Designing a minibinder against an IS110 family transposase

How does a small protein cover a greasy surface while accommodating the charges and backbone groups around it? Our target, an IS110 family transposase from Lactobacillales, or possibly one domain of it, mixes leucines and phenylalanines with acidic and basic side chains. Burying hydrocarbon is favorable, but a polar group that gives up its water needs another partner.

Here is the target: MRVVFGIDVSKVSSEVAILVNGEKVHNYTMSNDAIGFARLLGDLKTVHKPEIIFEATGVYSRRLQSFLDEHG

And here is the starting binder, 89 residues long: SKAYILSLEEFIDVLMLQILSVFGFSENELDDFSKRLKKKDTKLGKLVLFIKFLQAKPSISKRDIDILANAFIDVMDVNKKDFEKEVNQ

Structure prediction before any mutation:
Amino acid sequence: MRVVFGIDVSKVSSEVAILVNGEKVHNYTMSNDAIGFARLLGDLKTVHKPEIIFEATGVYSRRLQSFLDEHG
Amino acid sequence: SKAYILSLEEFIDVLMLQILSVFGFSENELDDFSKRLKKKDTKLGKLVLFIKFLQAKPSISKRDIDILANAFIDVMDVNKKDFEKEVNQ
């Protein structure tokens, strides 16, 4: 079973889609604050070795962009 | 646009950088968090102070990110429900 979290980041919120074996089974919107991040991380911890697909279309800081560039 | 495939550990680093950079807490917001939650969790107060410290630094090292991630996870594991309740009031 392969679980993927697709995360599309906007300025004040992010869209989260959860795919199981390539099919979207859940989605939700989270606040881009400590509460929203804590809930997302809690969800991720319930899944064995989740993969995260993070879209950088709206990159909002140099530090984040530099980190992502080093991962490429 | 570009998509990145991250492990959970790598994504925690992304979250920490985003906390520090994209929606950076103002000094007043960080003070308010500390005051509203400090009576229940000194770990949360420590996290807030460390965020303020990192936001003032000209550059962020991998060690800084690791320390922030550990502090954030520690707060989440112990006081997640209390933290959410305090912020939502």

Every structure we discuss is generated by a model, and every effect on binding is predicted from those structures rather than measured. The starting binder, our current lead as we begin, cannot be placed on the target with confidence. Each mutant is made from the current lead, and replacements always refer to the binder.

1. We begin with I5E+L8W, and predicted binding is weaker. The binder's first strand gains a charge and its first helix a bulky ring. Neither design has a reliable position on the target, so contacts cannot tell us why. We keep the starting sequence.

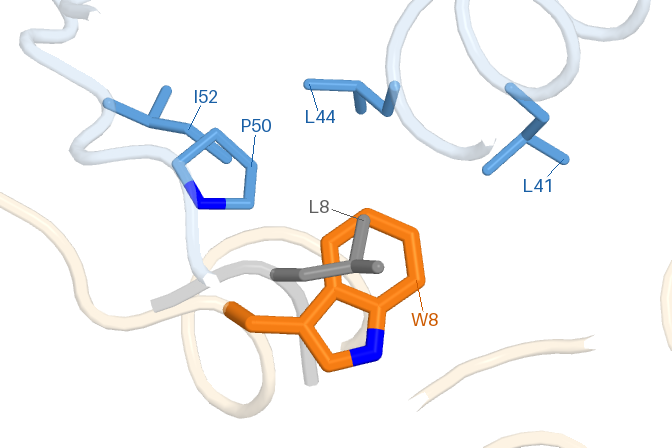
L8W is shown with the old side chain in gray, the new one in orange, and target residues L41, L44, P50 and I52 in blue. Only one of the repeated predictions is pictured each time, with dashes for its possible hydrogen bonds; a bond that most other predictions lack is treated as absent in the text.

2. K2M+L8R+E84W is a poorer predicted binder. Two charged residues become hydrophobic, while a leucine in the first helix becomes charged. Both mutants so far give up that leucine, which may matter, but with no trustworthy pose this is only a guess.

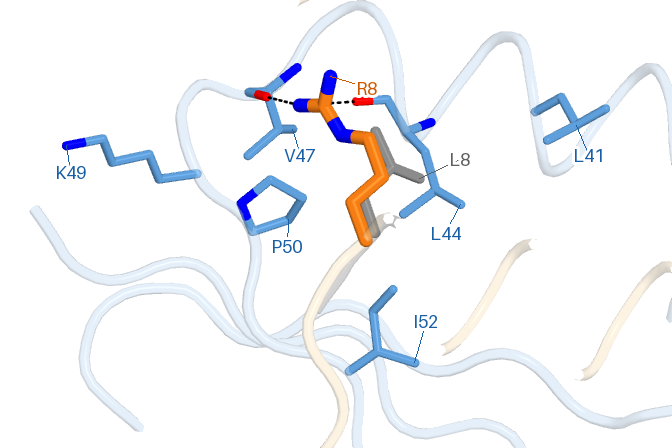
L8R appears with target residues including L41, L44, P50 and I52.

3. With A3F+F83A, predicted binding is about the same. The new phenylalanine in the first strand lies against target E55, while the alanine in the fifth helix finds no consistent partner. We now have a contact to describe, but no advantage, and the current lead stays.

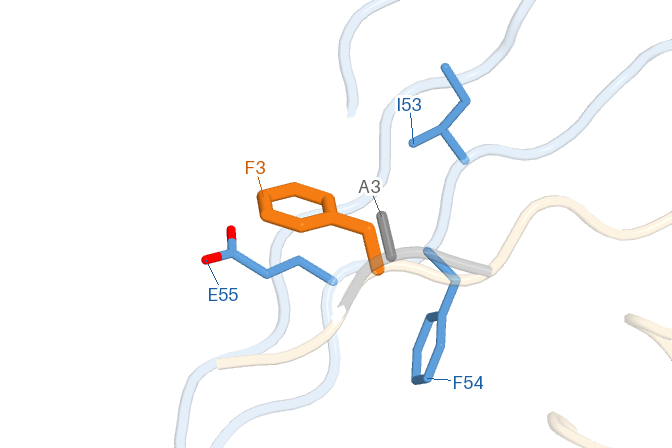
A3F is drawn beside target I53, F54 and E55.

4. Next comes I5M+I12F+V14L, for which predicted binding is weaker. All three replacements, one in the strand and two in the first helix, keep hydrophobic character while changing shape or size. The placement remains uncertain, leaving the loss unexplained.

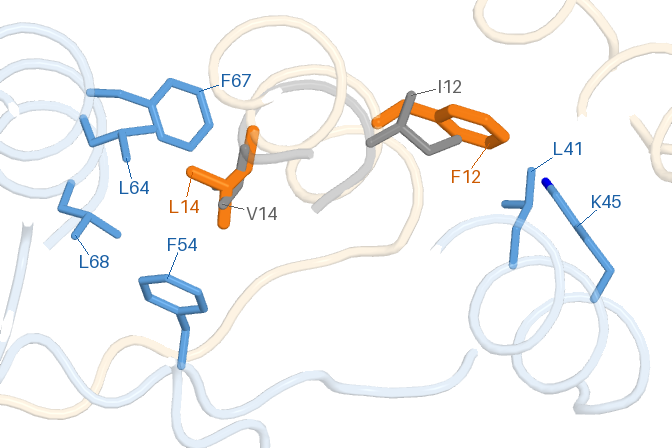
V14L and I12F are shown with target L41, K45, F54, L64, F67 and L68.

5. A3M+L17Y+S34R is a far better predicted binder. Where we had no dependable pose, binder M3 now rests on target E55, and binder Y17, in the first helix, meets target L64 and F67. From the second helix, binder R34 lies along target F67 and forms a salt bridge with target E70. A ring plausibly suits this hydrophobic helix face, and arginine its acidic border, although we cannot divide the credit. All three replacements go into the current lead.

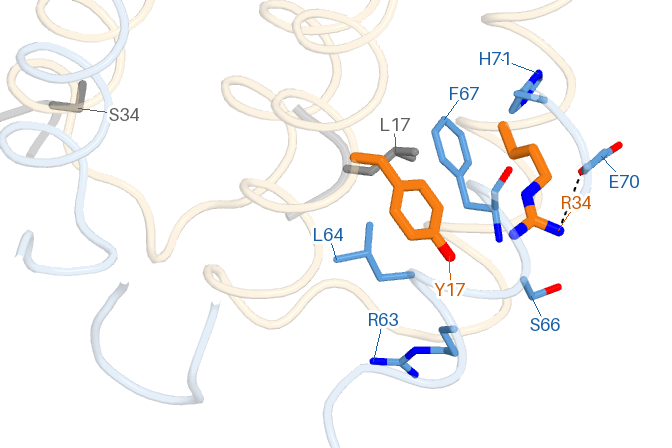
L17Y and S34R face target residues including L64, F67 and E70.

6. L30V+A71I leaves predicted binding essentially unchanged. In the second helix, the shorter valine only grazes target R63, where leucine was packed. In the fourth, isoleucine touches target A38 and L41, as alanine did. Binder D74 gains a salt bridge to target K45 while binder V75 loses target L44, so the changes may cancel. Neither replacement is kept.

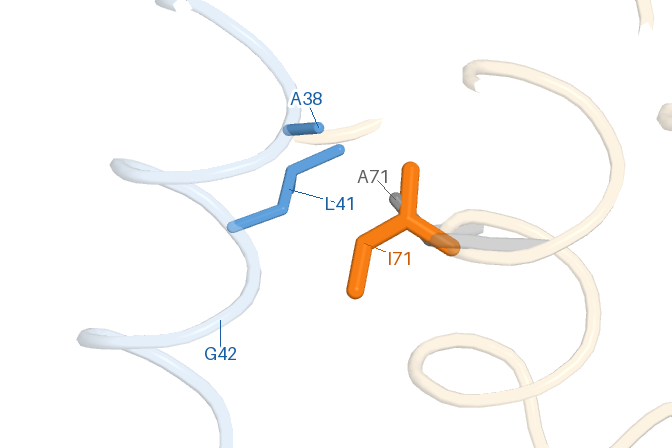
A71I is shown near target A38, L41 and G42.

7. L15I+D64E is a comparable predicted binder. At binder position 15, isoleucine keeps leucine's contact with target F37 but loses target L41. The longer acid in the fourth helix still rests on target A34, and binder D74 gains a backbone hydrogen bond to target K45. These conservative replacements seem tolerated, but we leave them behind.

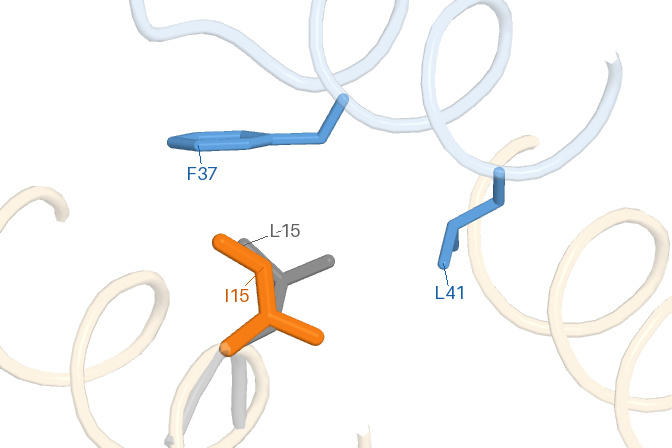
L15I appears alongside target F37 and L41.

8. For K2R+K38E, predicted binding holds roughly level. Arginine preserves lysine's backbone hydrogen bond to target A56 and its salt bridge to target D69. The charge reversal at binder position 38 removes a salt bridge to target E70 and packing against target H71, suggesting that those contacts are dispensable. The current lead stands.

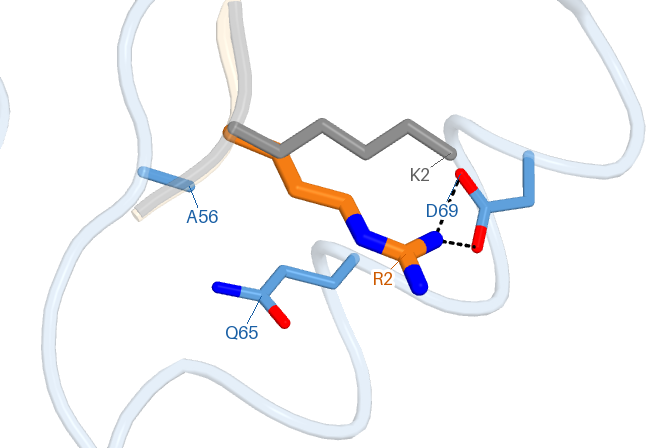
K2R is drawn with target A56, Q65 and D69.

9. With L37Y+K38V+A71I, predicted binding is far weaker, and no reliable pose remains. Previously, binder L37 brushed target F67, binder K38 paired with target E70, and binder A71 met target A38 and L41. Since A71I and the loss of that lysine are tolerated in other mutants, we might suspect the bulky tyrosine, or valine's low helix propensity. Neither is tested alone.

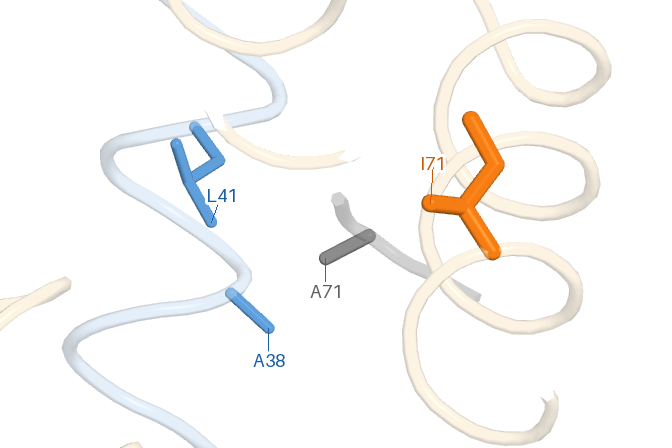
A71I, with the mutant laid onto the earlier design's pose, is shown by target A38 and L41.

10. Y4W+E27W makes a much poorer predicted binder. At binder position 4, tryptophan keeps the backbone hydrogen bond to target F54 and packs against target F54, Q65 and L68, but loses tyrosine's hydrogen bond to target D69. At binder position 27, a salt bridge to target R63 gives way to packing on target F67. Contacts with target F37, L44 and E70 also drop away elsewhere. Larger rings apparently cannot make up for specific polar pairings.

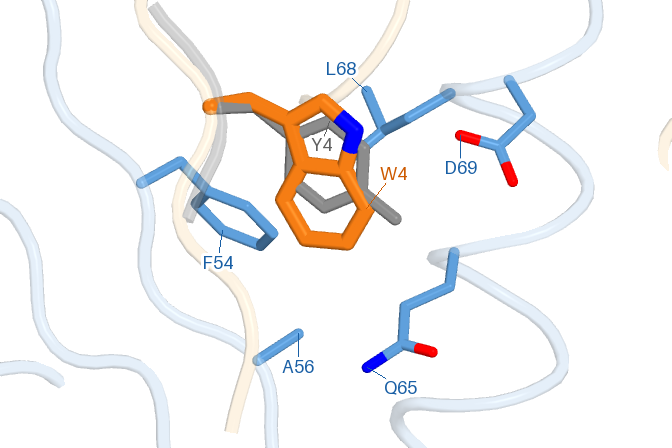
Y4W sits among target F54, A56, Q65, L68 and D69.

11. Take Y4R+F23L: predicted binding is much weaker, and the binder can no longer be placed with confidence. Binder Y4 had packed against target L68 and hydrogen-bonded to target D69, whereas binder F23 only skimmed target D33, A34 and F37. That makes the lost tyrosine the likelier cause, though the phenylalanine could support the binder's own fold.

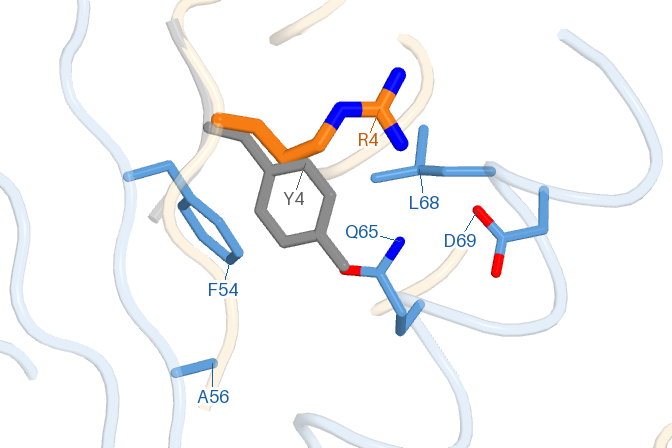
Y4R is shown with target F54, A56, Q65, L68 and D69.

12. L6H+D13K+I19Q is a far poorer predicted binder, with no convincing pose. Binder L6 had paired its backbone with target I52 and leaned on target L68, and binder I19 had covered target F37. Making both more polar probably spoils that hydrophobic fit. The charge reversal at binder D13, which lightly touched target F67, may also contribute.

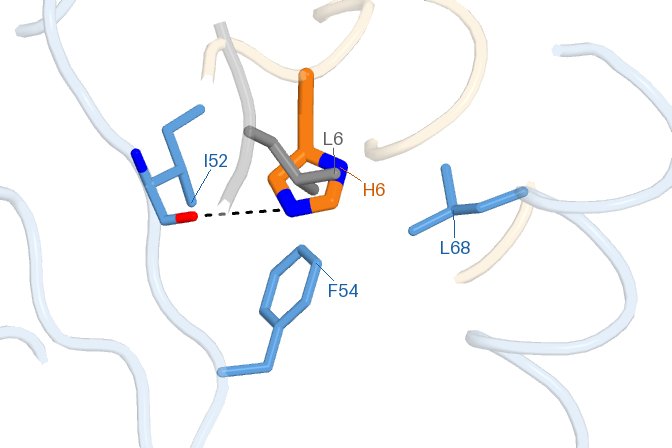
L6H appears next to target I52, F54 and L68.

13. With I5K+Y17F+E27D, predicted binding is far weaker and the pose becomes uncertain. In the current lead, binder I5 rests on target E51, binder Y17 on target L64 and F67, and binder E27 pairs with target R63. A lysine near a glutamate sounds attractive, but it comes here with a lost hydroxyl and a shortened acid, and we cannot separate their effects.

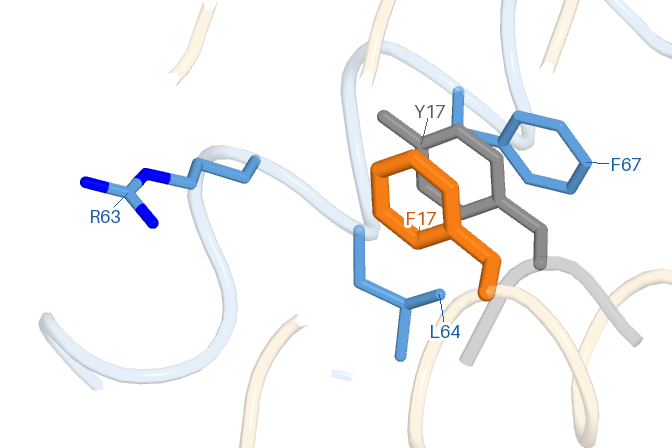
Y17F is drawn with target R63, L64 and F67.

14. L30I+K38E makes little difference to predicted binding. Isoleucine maintains leucine's packing on target R63, while glutamate gives up target E70 and H71 and merely brushes target F67. New contacts with target I53, L64 and K45 appear elsewhere. Again the salt bridge from binder K38 looks optional, and we keep the current lead.

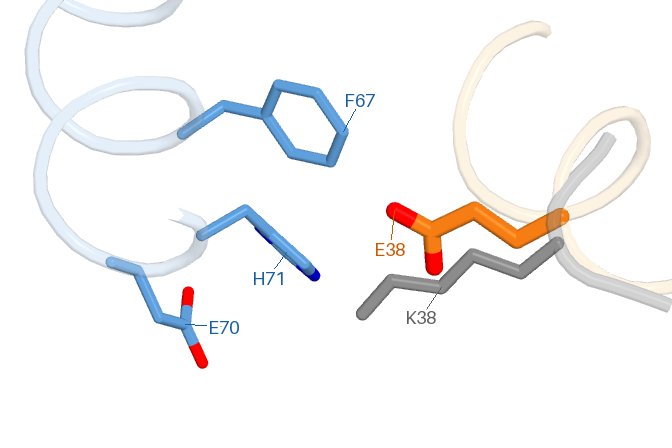
K38E is shown near target F67, E70 and H71.

15. I5V+Y17F+E27D is a much poorer predicted binder. The former contacts with target E51, R63, L64 and F67 can no longer be assigned, because the placement is unreliable. Valine is a mild substitute for isoleucine, yet this mutant fares like the one with lysine. Suspicion therefore falls on the shared pair, Y17F+E27D, although binder position 5 is not cleared.

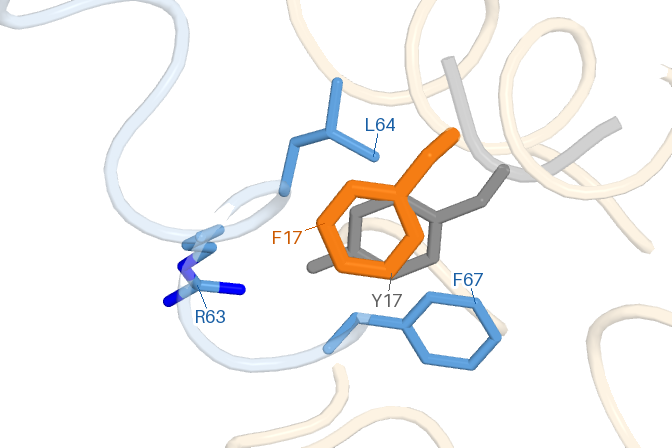
Target R63, L64 and F67 are shown around Y17F.

16. For R34Y+I67W, predicted binding is about the same. Tyrosine keeps arginine's packing on target F67 but loses the salt bridge to target E70, as does binder K38. In the fourth helix, tryptophan trades packing on target A34 for a glancing contact with target A38. Perhaps covering the target's ring matters more at binder position 34 than charge does. Neither replacement goes forward.

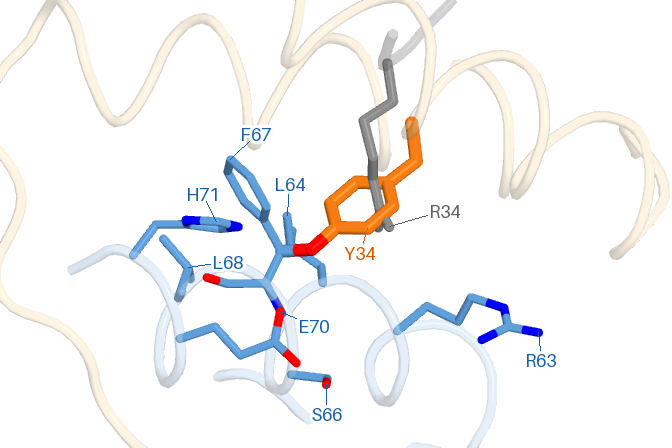
R34Y appears with target residues including S66, F67, E70 and H71.

17. M3A+R34S restores two starting residues, and predicted binding is far weaker. Alanine only skims target E55 and its neighbors, where methionine had packed, and serine makes no lasting contact in place of arginine's with target F67 and E70. Binder Y17 is still present, so it cannot account for the whole gain in mutant 5. At least one of the longer side chains appears to matter.

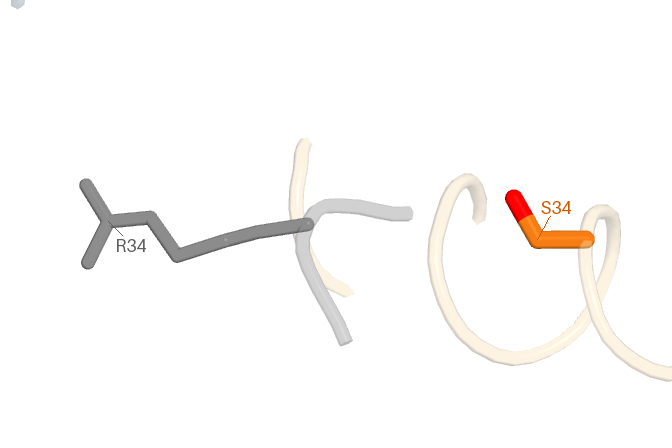
R34S is shown with the old binder laid onto the new pose and no target residue close enough to draw.

18. With S21M+V22Q, predicted binding is stronger. In the first helix, serine had scarcely reached target R63, while methionine packs against target Y60, R63 and L64. Glutamine retains valine's contacts with target N32 and F37 and adds hydrogen bonds to target Y60 and the backbone of target K11. Binder Q18 also gains packing on target F37. Fuller packing and new polar partners may both help, and the pair joins the current lead.

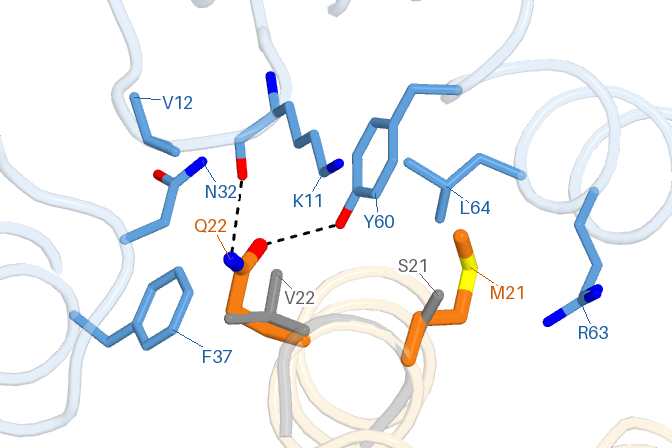
V22Q and S21M are drawn with target residues including K11, N32, F37, Y60, R63 and L64.

19. Y17W+Q18I is a far poorer predicted binder. The ring at binder position 17 shifts from target F67 to target R63 and L64. Isoleucine keeps target F37 and gains target F54, but loses glutamine's contacts with target V9 and L64. Binder I5, F11 and Q22 each lose some packing too, which suggests that the new shapes disturb the wider fit. We keep the current lead.

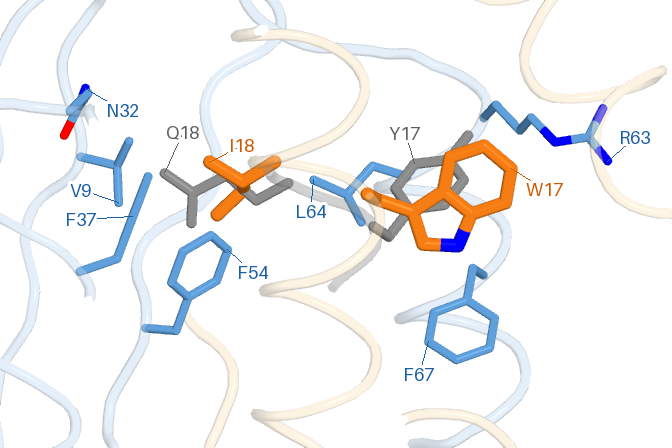
Q18I and Y17W appear with target residues including V9, F37, F54, R63, L64 and F67.

Our best design is therefore mutant 18, which carries A3M+L17Y+S21M+V22Q+S34R. It is a far better predicted binder than the start, with a confidently modelled interface.

Its sequence is: SKMYILSLEEFIDVLMYQILMQFGFSENELDDFRKRLKKKDTKLGKLVLFIKFLQAKPSISKRDIDILANAFIDVMDVNKKDFEKEVNQ

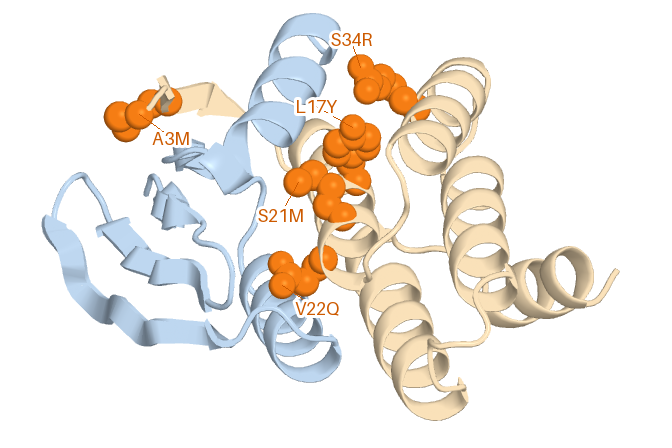
The whole final complex shows the target in pale blue, the binder in pale orange, and the side chains that differ from the start as orange spheres.

So what does this target want? The predictions favor a binder strand whose positions 2, 4 and 6 pair with the backbone of target A56, F54 and I52. Tyrosine seems suited to binder position 4, where it both packs and hydrogen-bonds, and leucine to position 6. Alongside, hydrophobic binder residues L8, F11, V14, L15 and I19 cover the surface around target F37, L44 and F54, while binder A71, F72 and V75 gather on target L41.

They also favor side chains with reach, though the evidence comes from combinations. In the binder, that means methionine at 3 against target E55, tyrosine at 17 and a large residue at 34 against target F67, methionine at 21 against target Y60 and L64, and glutamine at 22 supplying hydrogen bonds. Salt bridges to target E70 appear optional, and conservative replacements at binder positions 2, 15, 30 and 64 seem tolerated.

The combinations that the predictions disfavor replace binder Y4, put polar residues at binder positions 6 and 19, join L37Y with K38V, or alter binder Y17 together with Q18 or E27. Extra bulk or grease is no dependable route to stronger predicted binding: the favored design covers the hydrophobic surface closely while giving nearby polar groups a partner.